A minibinder against a Nocardia cold-shock domain

The most distinctive residue of this site was an arginine on a target loop, ringed in the starting model by glutamates from the binder. Beside it, the target's strands presented a patch of aromatic side chains, with lysines and an exposed leucine around the edges. The target was a cold-shock domain (CSD) protein from Nocardia, and the binder was a largely helical chain of 94 residues. All the structures and binding effects described here were computed, and none was measured.

The target sequence: MKTGIVAWYDVKLGYGFIARGAGEKDLFVHFSGLADRDARIPVAGDAVVFDIEVGLRGPKAVNARILAGPGGEPQPAAVPERR

The starting binder: GPEEDRLVYIPPAEVIRLYDEIIELVRKARRKFPGSKRLAQFEEMLIRERDFVIEEAKNNPDEYPLPKSELRELEGIRDHYLDLTDEELKRLAQ

The predicted pose of the binder on its target:
Amino acid sequence: MKTGIVAWYDVKLGYGFIARGAGEKDLFVHFSGLADRDARIPVAGDAVVFDIEVGLRGPKAVNARILAGPGGEPQPAAVPERR
Amino acid sequence: GPEEDRLVYIPPAEVIRLYDEIIELVRKARRKFPGSKRLAQFEEMLIRERDFVIEEAKNNPDEYPLPKSELRELEGIRDHYLDLTDEELKRLAQ
């Protein structure tokens, strides 16, 4: 279980990147890797928790869940998200 | 689910072609927004993934194992790029 901050996420394309600690590359996340598709769409600055799956395509975030928004606010009700 | 976790065995050339198609779509977008760090970041990742497939295919030129969900993800990304409006692309490129 790892934590990071959403660097950016595009709802139309259904992917983005999660910033991690210093010296680590941003981690790819696709809509299919979000743990709760009824949760709101990730936005830049969201704190997230996730696992890293290293597959045949390299590392990406899976089971990603929003912990808090940019101001530390709790996760609100889900917004529909295009795949 | 179990179906999405199932491996498909697909010619490496077809996977590489799919990557090349997406890469070209991203490059076309970057020509419109050459300063976009988001598009550059995604292109770099795509090239790295494609190059990994090329190297793995040297040992198995006829079949590449890929989870069905990963193939669907790549196809979906391609289809979404094909459908981007100029406004959606501008938002992405920021």
């Amino acid at each position: 279980m790892k934590t990071g901050i959403v660097a950016w996420y595009d709802v139309k394309l259904g992917y983005g990147f999660i910033a991690r600690g210093a010296g680590e590359k941003d981690l790819f996340v696709h809509f299919s890797g979000l743990a709760d598709r009824d949760a709101r769409i990730p936005v830049a600055g969201d704190a997230v928790v996730f696992d890293i799956e290293v597959g045949l395509r390299g590392p990406k975030a899976v089971n990603a869940r929003i912990l808090a928004g940019p101001g530390g606010e709790p996760q609100p009700a889900a917004v529909p998200e295009r795949r | 689910g179990p179906e999405e976790d199932r491996l498909v065995y697909i010619p490496p050339a077809e996977v590489i072609r799919l990557y090349d198609e997406i890469i070209e779509l991203v490059r076309k977008a970057r020509r419109k927004f050459p300063g976009s760090k988001r598009l550059a970041q995604f292109e770099e990742m795509l090239i790295r993934e494609r190059d990994f497939v090329i190297e793995e295919a040297k040992n198995n030129p006829d079949e590449y194992p890929l989870p069905k969900s990963e193939l669907r993800e790549l196809e979906g990304i391609r289809d979404h790029y094909l459908d981007l409006t100029d406004e959606e692309l501008k938002r992405l490129a920021q």

The binder's second and third helices formed most of the interface, with help from a short strand between them and from the fourth helix. A script chose the substitutions, and each design was made from the baseline, the best design up to that point, and compared with it.

When introduced into the binder's third helix, isoleucine in place of Tyr81 was predicted to impair binding. The tyrosine had rested against the target's Leu13 and Tyr15 and hydrogen bonded to the latter, whereas isoleucine made no lasting contact. A few contacts appeared elsewhere, but the shorter side chain presumably lacked both the reach and the polar group that this position used. Tyr81 stayed.

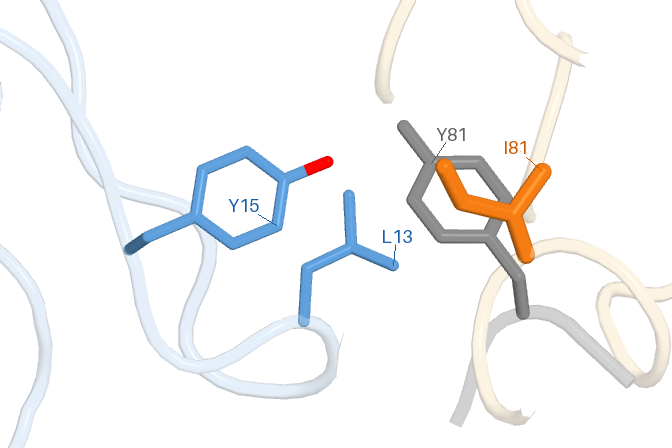
Isoleucine in place of Tyr81 near the target's Leu13 and Tyr15, with the old side chain gray, the new one orange and target residues blue. These views use one predicted model apiece and draw its polar contacts as dashes; the text goes by what most predictions agree on, which may be fewer bonds.

In the design with isoleucine in place of His80, one residue earlier, predicted recognition of the target was improved over the baseline. Histidine had touched only the target's Leu13, while isoleucine lay against both Leu13 and Lys12. An aliphatic side chain probably made a better partner for a leucine and the hydrocarbon stem of a lysine. This design became the baseline.

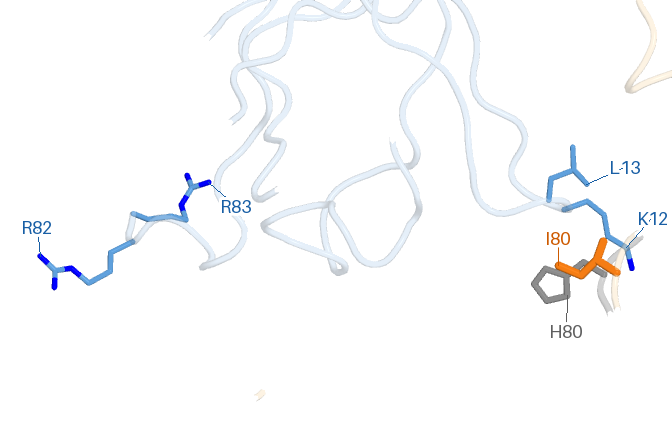
Isoleucine in place of His80, with the target's Lys12, Leu13, Arg82 and Arg83.

With leucine in place of Pro67, in the binder's short strand, the baseline was roughly matched as a predicted binder. Both residues only grazed the target's Leu56, so the added hydrophobic surface apparently had little to bury itself against. Nearby, the binder's Glu70 lost its salt bridge to the target's Lys60 and gained a hydrogen bond to the Leu56 backbone. Proline was retained.

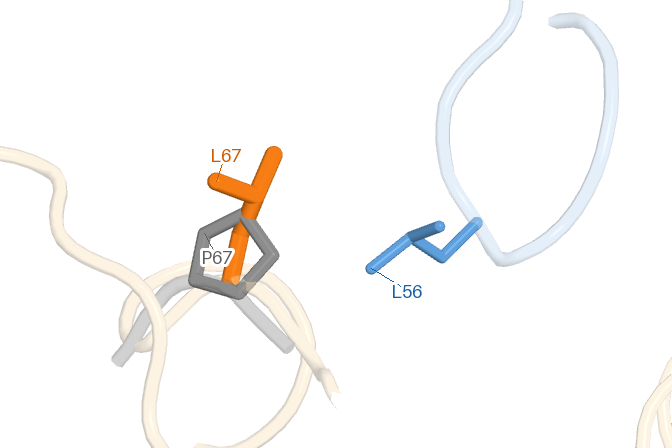
Leucine in place of Pro67, beside the target's Leu56.

Glutamine in place of Glu44, together with glutamate in place of Leu84, greatly weakened predicted binding. Glu44, on the second helix, had formed a salt bridge with the target's Lys25 in the baseline, and glutamine held no contact there. In the loop after the third helix, position 84 exchanged nonpolar contact with the target's Lys12 for a salt bridge. The new ion pair evidently did not make up for what was lost, though the cost could not be divided between the substitutions. Neither was kept.

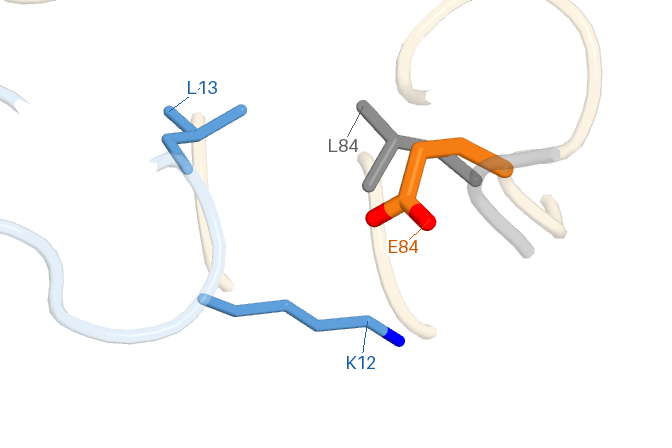
Glutamate in place of Leu84, with the target's Lys12 and Leu13.

Alanine in place of Leu74, on the third helix, reduced predicted affinity. Leucine had lain against Arg57, the target's loop arginine, and alanine fell short of it. An arginine has a long nonpolar stem as well as a charged tip, and the result suggested that covering it was worthwhile, although leucine may also have supported the binder's own fold. Leu74 remained.

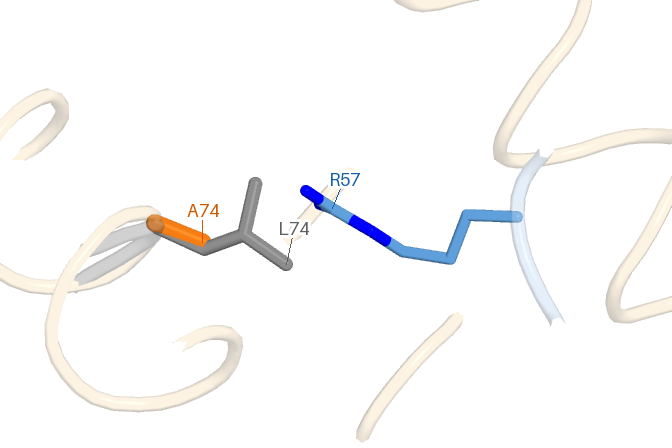
Alanine in place of Leu74, next to the target's Arg57.

Modelled engagement of the target was essentially unchanged with tryptophan in place of Met45, on the second helix. Like methionine, it sat against the target's Phe17 and Phe28, while the binder's Phe42 lost touch with Phe28. The larger ring may simply have redistributed contact over the same aromatic patch. The baseline kept methionine.

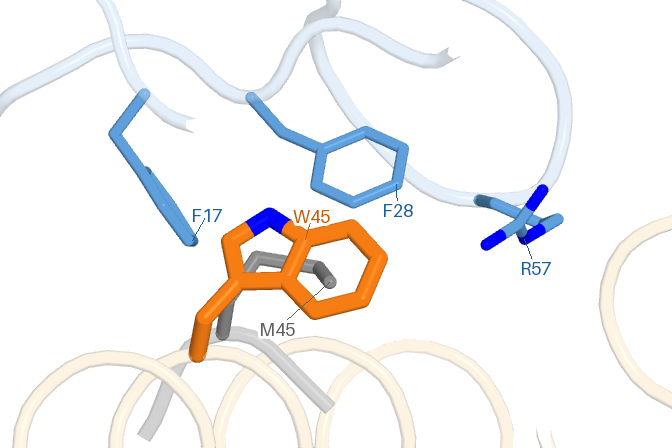
Tryptophan in place of Met45, with the target's Phe17, Phe28 and Arg57.

Introduced on its own, alanine in place of Glu44 impaired predicted binding. The salt bridge to the target's Lys25 disappeared, and no other contact changed. The binder's Arg48 also lay close to that lysine, so the glutamate may have been easing repulsion between like charges. Alanine was not adopted.

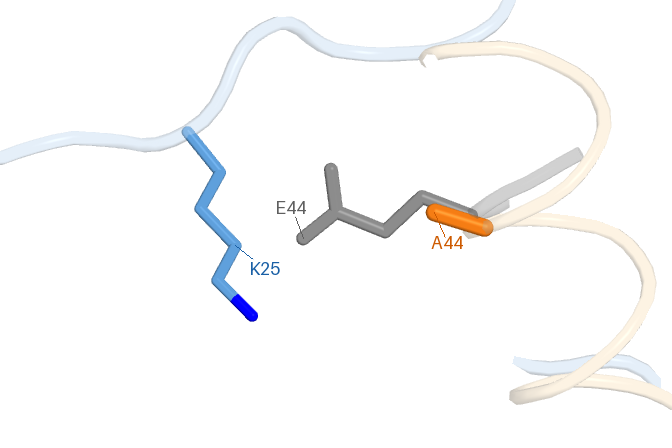
Alanine in place of Glu44, near the target's Lys25.

In the design with isoleucine in place of Phe52, further along the second helix, computed recognition was about equal to that of the baseline. The phenyl ring had covered Leu56, Arg57 and Gly58 of the target's loop, which isoleucine only brushed. The contacts did not explain why this loss cost so little. Phenylalanine stayed.

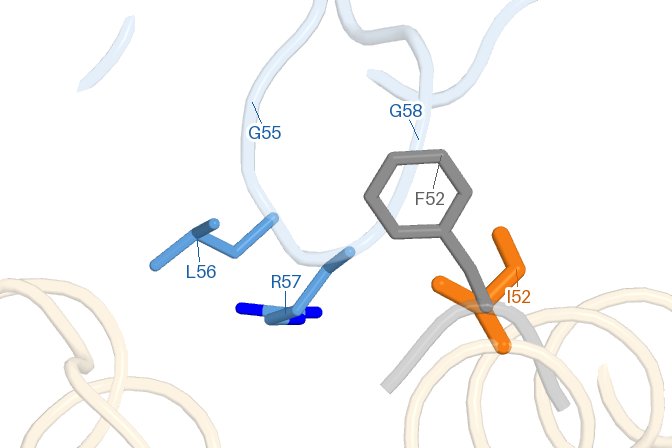
Isoleucine in place of Phe52, beside the target's Gly55, Leu56, Arg57 and Gly58.

With arginine in place of Phe52 and histidine in place of Glu73, the baseline remained by far the better predicted binder. The variant could not be placed reliably on the target, so only the old contacts were informative. Phe52 had covered the arginine loop, and Glu73, on the third helix, had touched the target's His30 and formed salt bridges with Arg57 and Lys60. Adding a positive charge and removing a negative one beside these basic residues was plausibly unfavorable, but either substitution could have been responsible. Both were discarded.

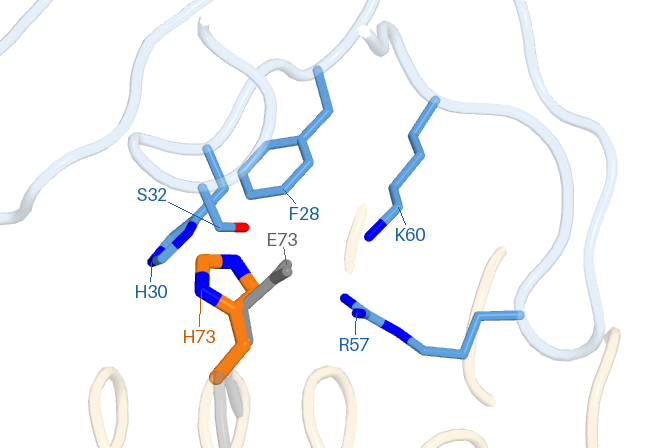
Histidine in place of Glu73, with the variant overlaid on the earlier pose and the target's Phe28, His30, Ser32, Arg57 and Lys60 drawn.

Aspartate in place of Glu44 left predicted binding about where it had been. The shorter acid barely reached the target's Lys25 and no longer formed the salt bridge, while the binder's Arg48 came into contact with the lysine. Set beside the alanine result, this suggested that a negative charge in the vicinity mattered more than a direct ion pair. Glutamate was retained.

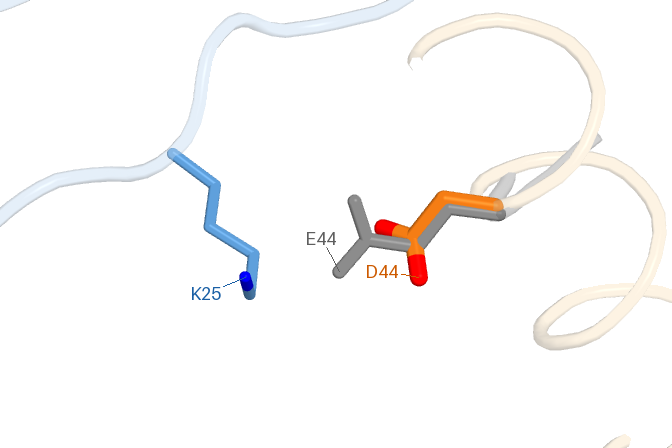
Aspartate in place of Glu44, near the target's Lys25.

Lysine in place of Arg38, combined with phenylalanine in place of Tyr64, enhanced predicted affinity. On the second helix, lysine leaned on the target's Trp8 as arginine had. On the short strand, phenylalanine stayed against the target's Leu56 but gave up tyrosine's hydrogen bond to its backbone. The binder's Val53 and Glu56 newly touched the target's Arg57 and Leu56 respectively, while Glu49 lost its packing against Arg57. The loop may have settled more snugly, but neither substitution could be credited alone. Both were carried into the new baseline.

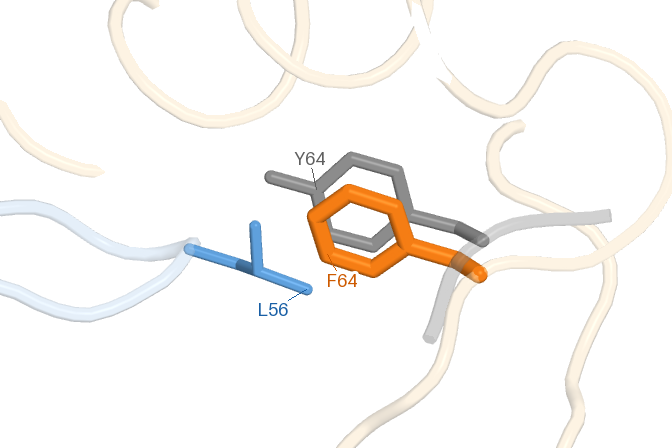
Phenylalanine in place of Tyr64, beside the target's Leu56.

Modelled engagement waned with tyrosine in place of the binder's Glu56, on the second helix. Glutamate had rested against the target's Leu56, and tyrosine scarcely met it. The binder's Phe52 also lost contact with the target's Arg57 and Gly58, and Val53 with Arg57, so the bulky ring may have disturbed the seating of the loop. Glu56 was kept.

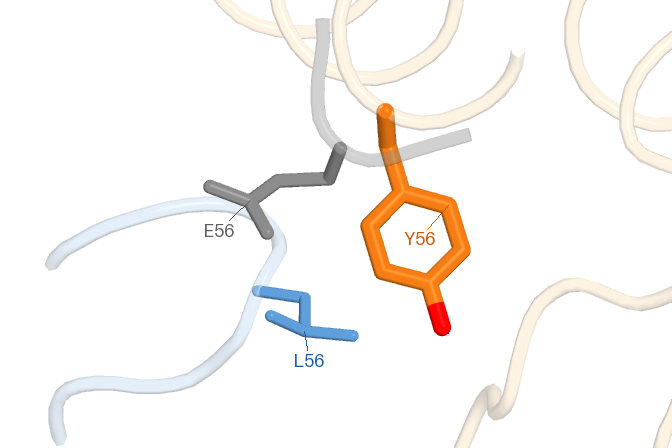
Tyrosine in place of the binder's Glu56 near the target's Leu56, with the old binder overlaid on the new pose.

When introduced together, arginine in place of Phe52 and tryptophan in place of Tyr81 were predicted to impair binding. Of the target's loop, arginine touched only Gly58, giving up Leu56 and Arg57. Tryptophan preserved the contact with the target's Leu13 and a hydrogen bond to Tyr15, but no longer packed against that ring. The salt bridge from the binder's Glu44 to Lys25 was also lost. Both sites had thinner contacts, so the cost could not be assigned to either, and the baseline stood.

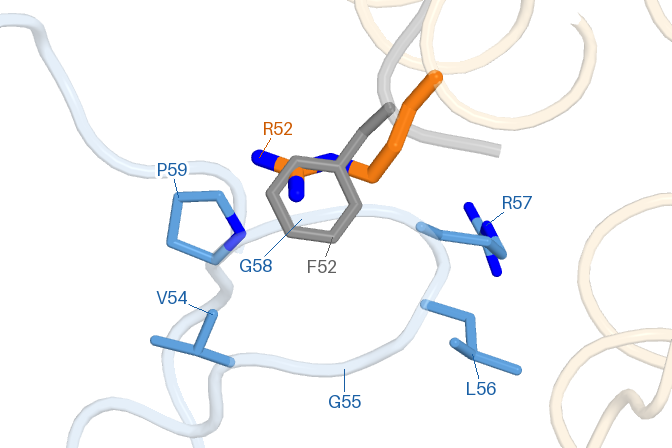
Arginine in place of Phe52, along the target's loop from Val54 to Pro59.

In the design with methionine in place of Gln41, on the second helix, predicted recognition was much poorer than in the baseline. Glutamine had lain on the target's Phe17 while hydrogen bonding to Trp8 and Asp26. Methionine touched Phe17 and Asp26 but made neither bond. An amide can accept a hydrogen bond from an indole and donate one to a carboxylate, and a nonpolar side chain of similar size probably left those partners unsatisfied. Gln41 stayed.

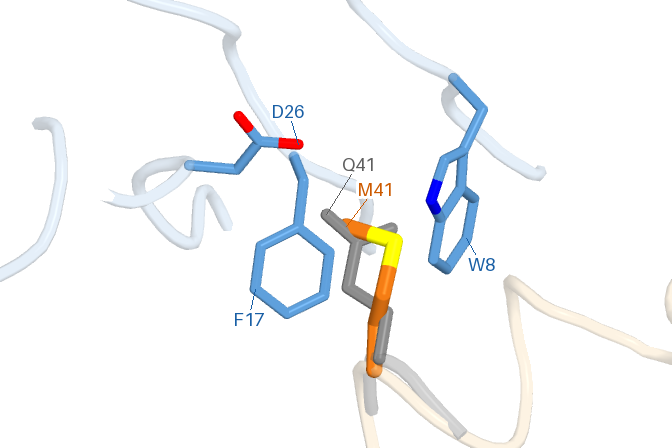
Methionine in place of Gln41, with the target's Trp8, Phe17 and Asp26.

With alanine in place of Gln41, the baseline was again much the better predicted binder. No trustworthy arrangement of the complex emerged. A methyl group could not supply the hydrogen bonds to the target's Trp8 and Asp26, and would offer little to Phe17. Taken with methionine, this pointed to the amide as the likely requirement, and glutamine remained.

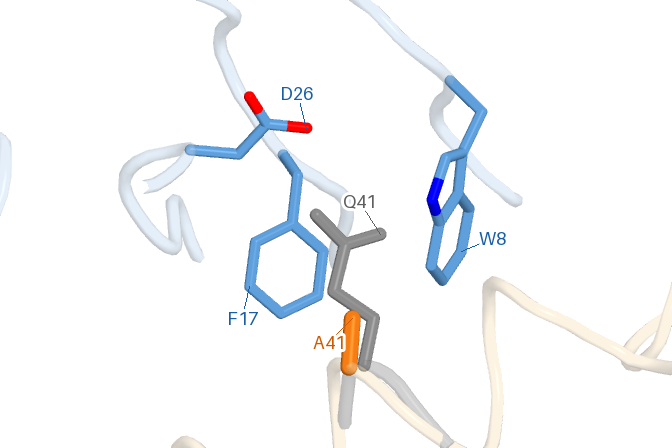
Alanine in place of Gln41, with the variant overlaid on the earlier pose and the target's Trp8, Phe17 and Asp26 drawn.

Glycine in place of Glu44 weakened predicted binding. As with alanine, the charge and the salt bridge to the target's Lys25 were gone. The binder's Phe52 and Val53 also lost contacts with the arginine loop, and glycine may have loosened the helix that carried them. The substitution was dropped.

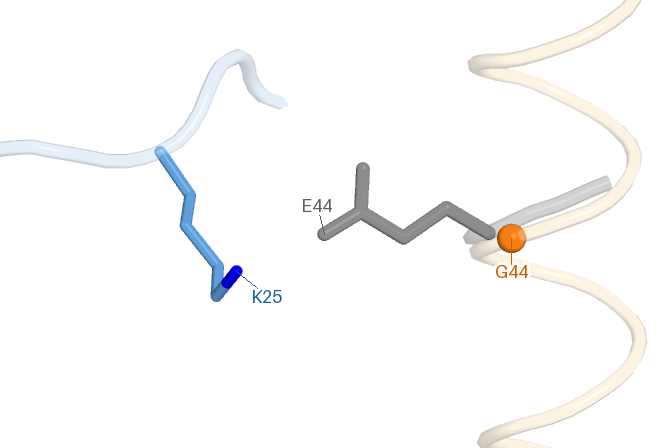
Glycine in place of Glu44, near the target's Lys25.

Arginine in place of Glu70, on the third helix, sharply reduced predicted affinity. The glutamate had lain against the target's Arg57 and formed salt bridges with both it and Lys60. The variant's position on the target was too uncertain to interpret, but reversing the charge would be expected to turn those attractions into repulsion. Glu70 was retained.

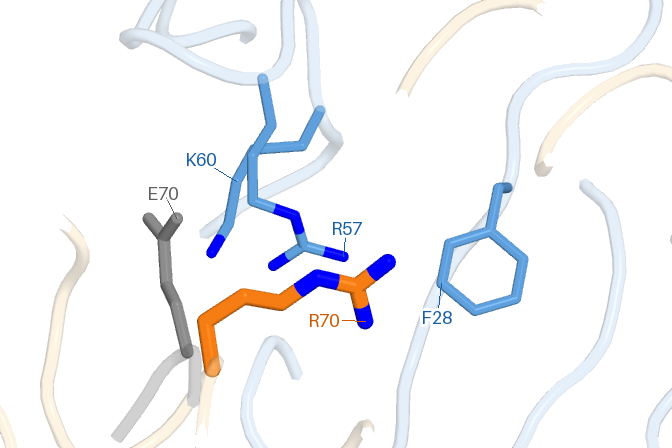
Arginine in place of Glu70, with the variant overlaid on the earlier pose and the target's Phe28, Arg57 and Lys60 drawn.

Computed engagement fell steeply with leucine in place of Phe42 and histidine in place of Glu73, and the model found no dependable binding mode. Phe42, on the second helix, had spanned the target's Tyr15, Phe17 and Phe28, while Glu73 had touched His30 and paired with Arg57. Both designs carrying histidine at 73 fared very badly, which cast suspicion on it, but it was never tried alone, and losing the aromatic ring could also have been costly. Neither substitution was kept.

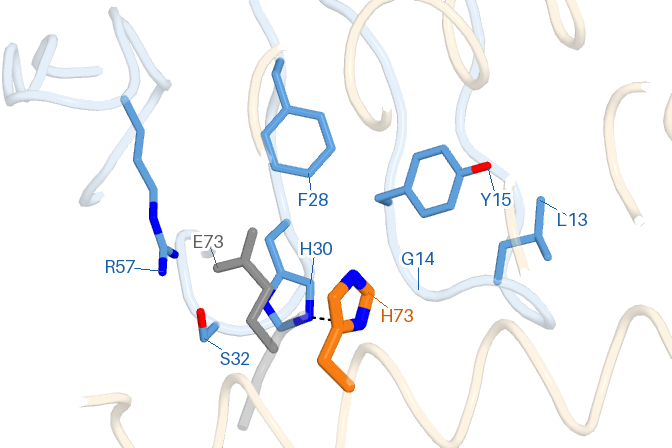
Histidine in place of Glu73, with target residues including Tyr15, Phe28, His30 and Arg57.

The best design overall carried isoleucine in place of His80, lysine in place of Arg38 and phenylalanine in place of Tyr64. It was predicted to bind far better than the starting design, and its interface was modelled with confidence.

The final binder: GPEEDRLVYIPPAEVIRLYDEIIELVRKARRKFPGSKKLAQFEEMLIRERDFVIEEAKNNPDEFPLPKSELRELEGIRDIYLDLTDEELKRLAQ

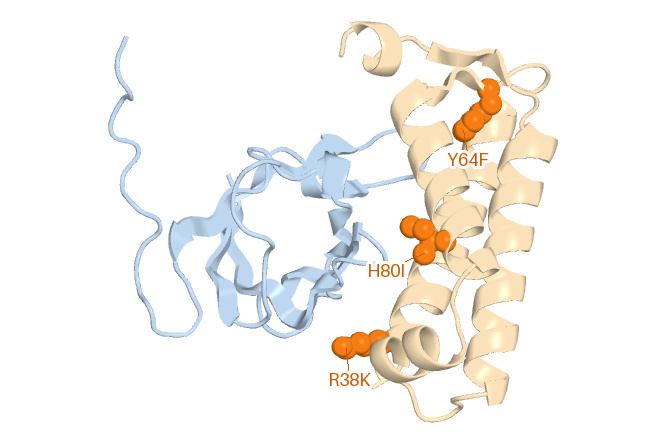
The whole final complex, with the target pale blue, the binder pale orange and the side chains that differ from the start as orange spheres.

Taken together, the predictions favored a binder that met the target's Arg57 with both charge and nonpolar cover. Its acidic partners were the binder's Glu49, Glu70 and Glu73, with the direct evidence coming from Glu70, and Leu74 lay alongside it. On the target's aromatic patch, they favored glutamine at binder position 41, hydrogen bonded to Trp8 and Asp26, amid large hydrophobic residues such as Phe42 and methionine or tryptophan at 45. Near the target's Leu13 and Tyr15, they favored isoleucine at 80 and tyrosine at 81, and near Lys25, either acid at 44. Lysine at 38 and phenylalanine at 64 were favored as a pair, while 52 tolerated isoleucine and 67 tolerated leucine.

The changes to avoid, on these predictions, were a positive charge at binder position 70, loss of the amide at 41 or the acid at 44, shorter side chains at 74 and 81, and tyrosine at 56. Arginine at 52, histidine at 73, leucine at 42, tryptophan at 81 and glutamate at 84 also warranted caution, although each was seen only alongside another substitution.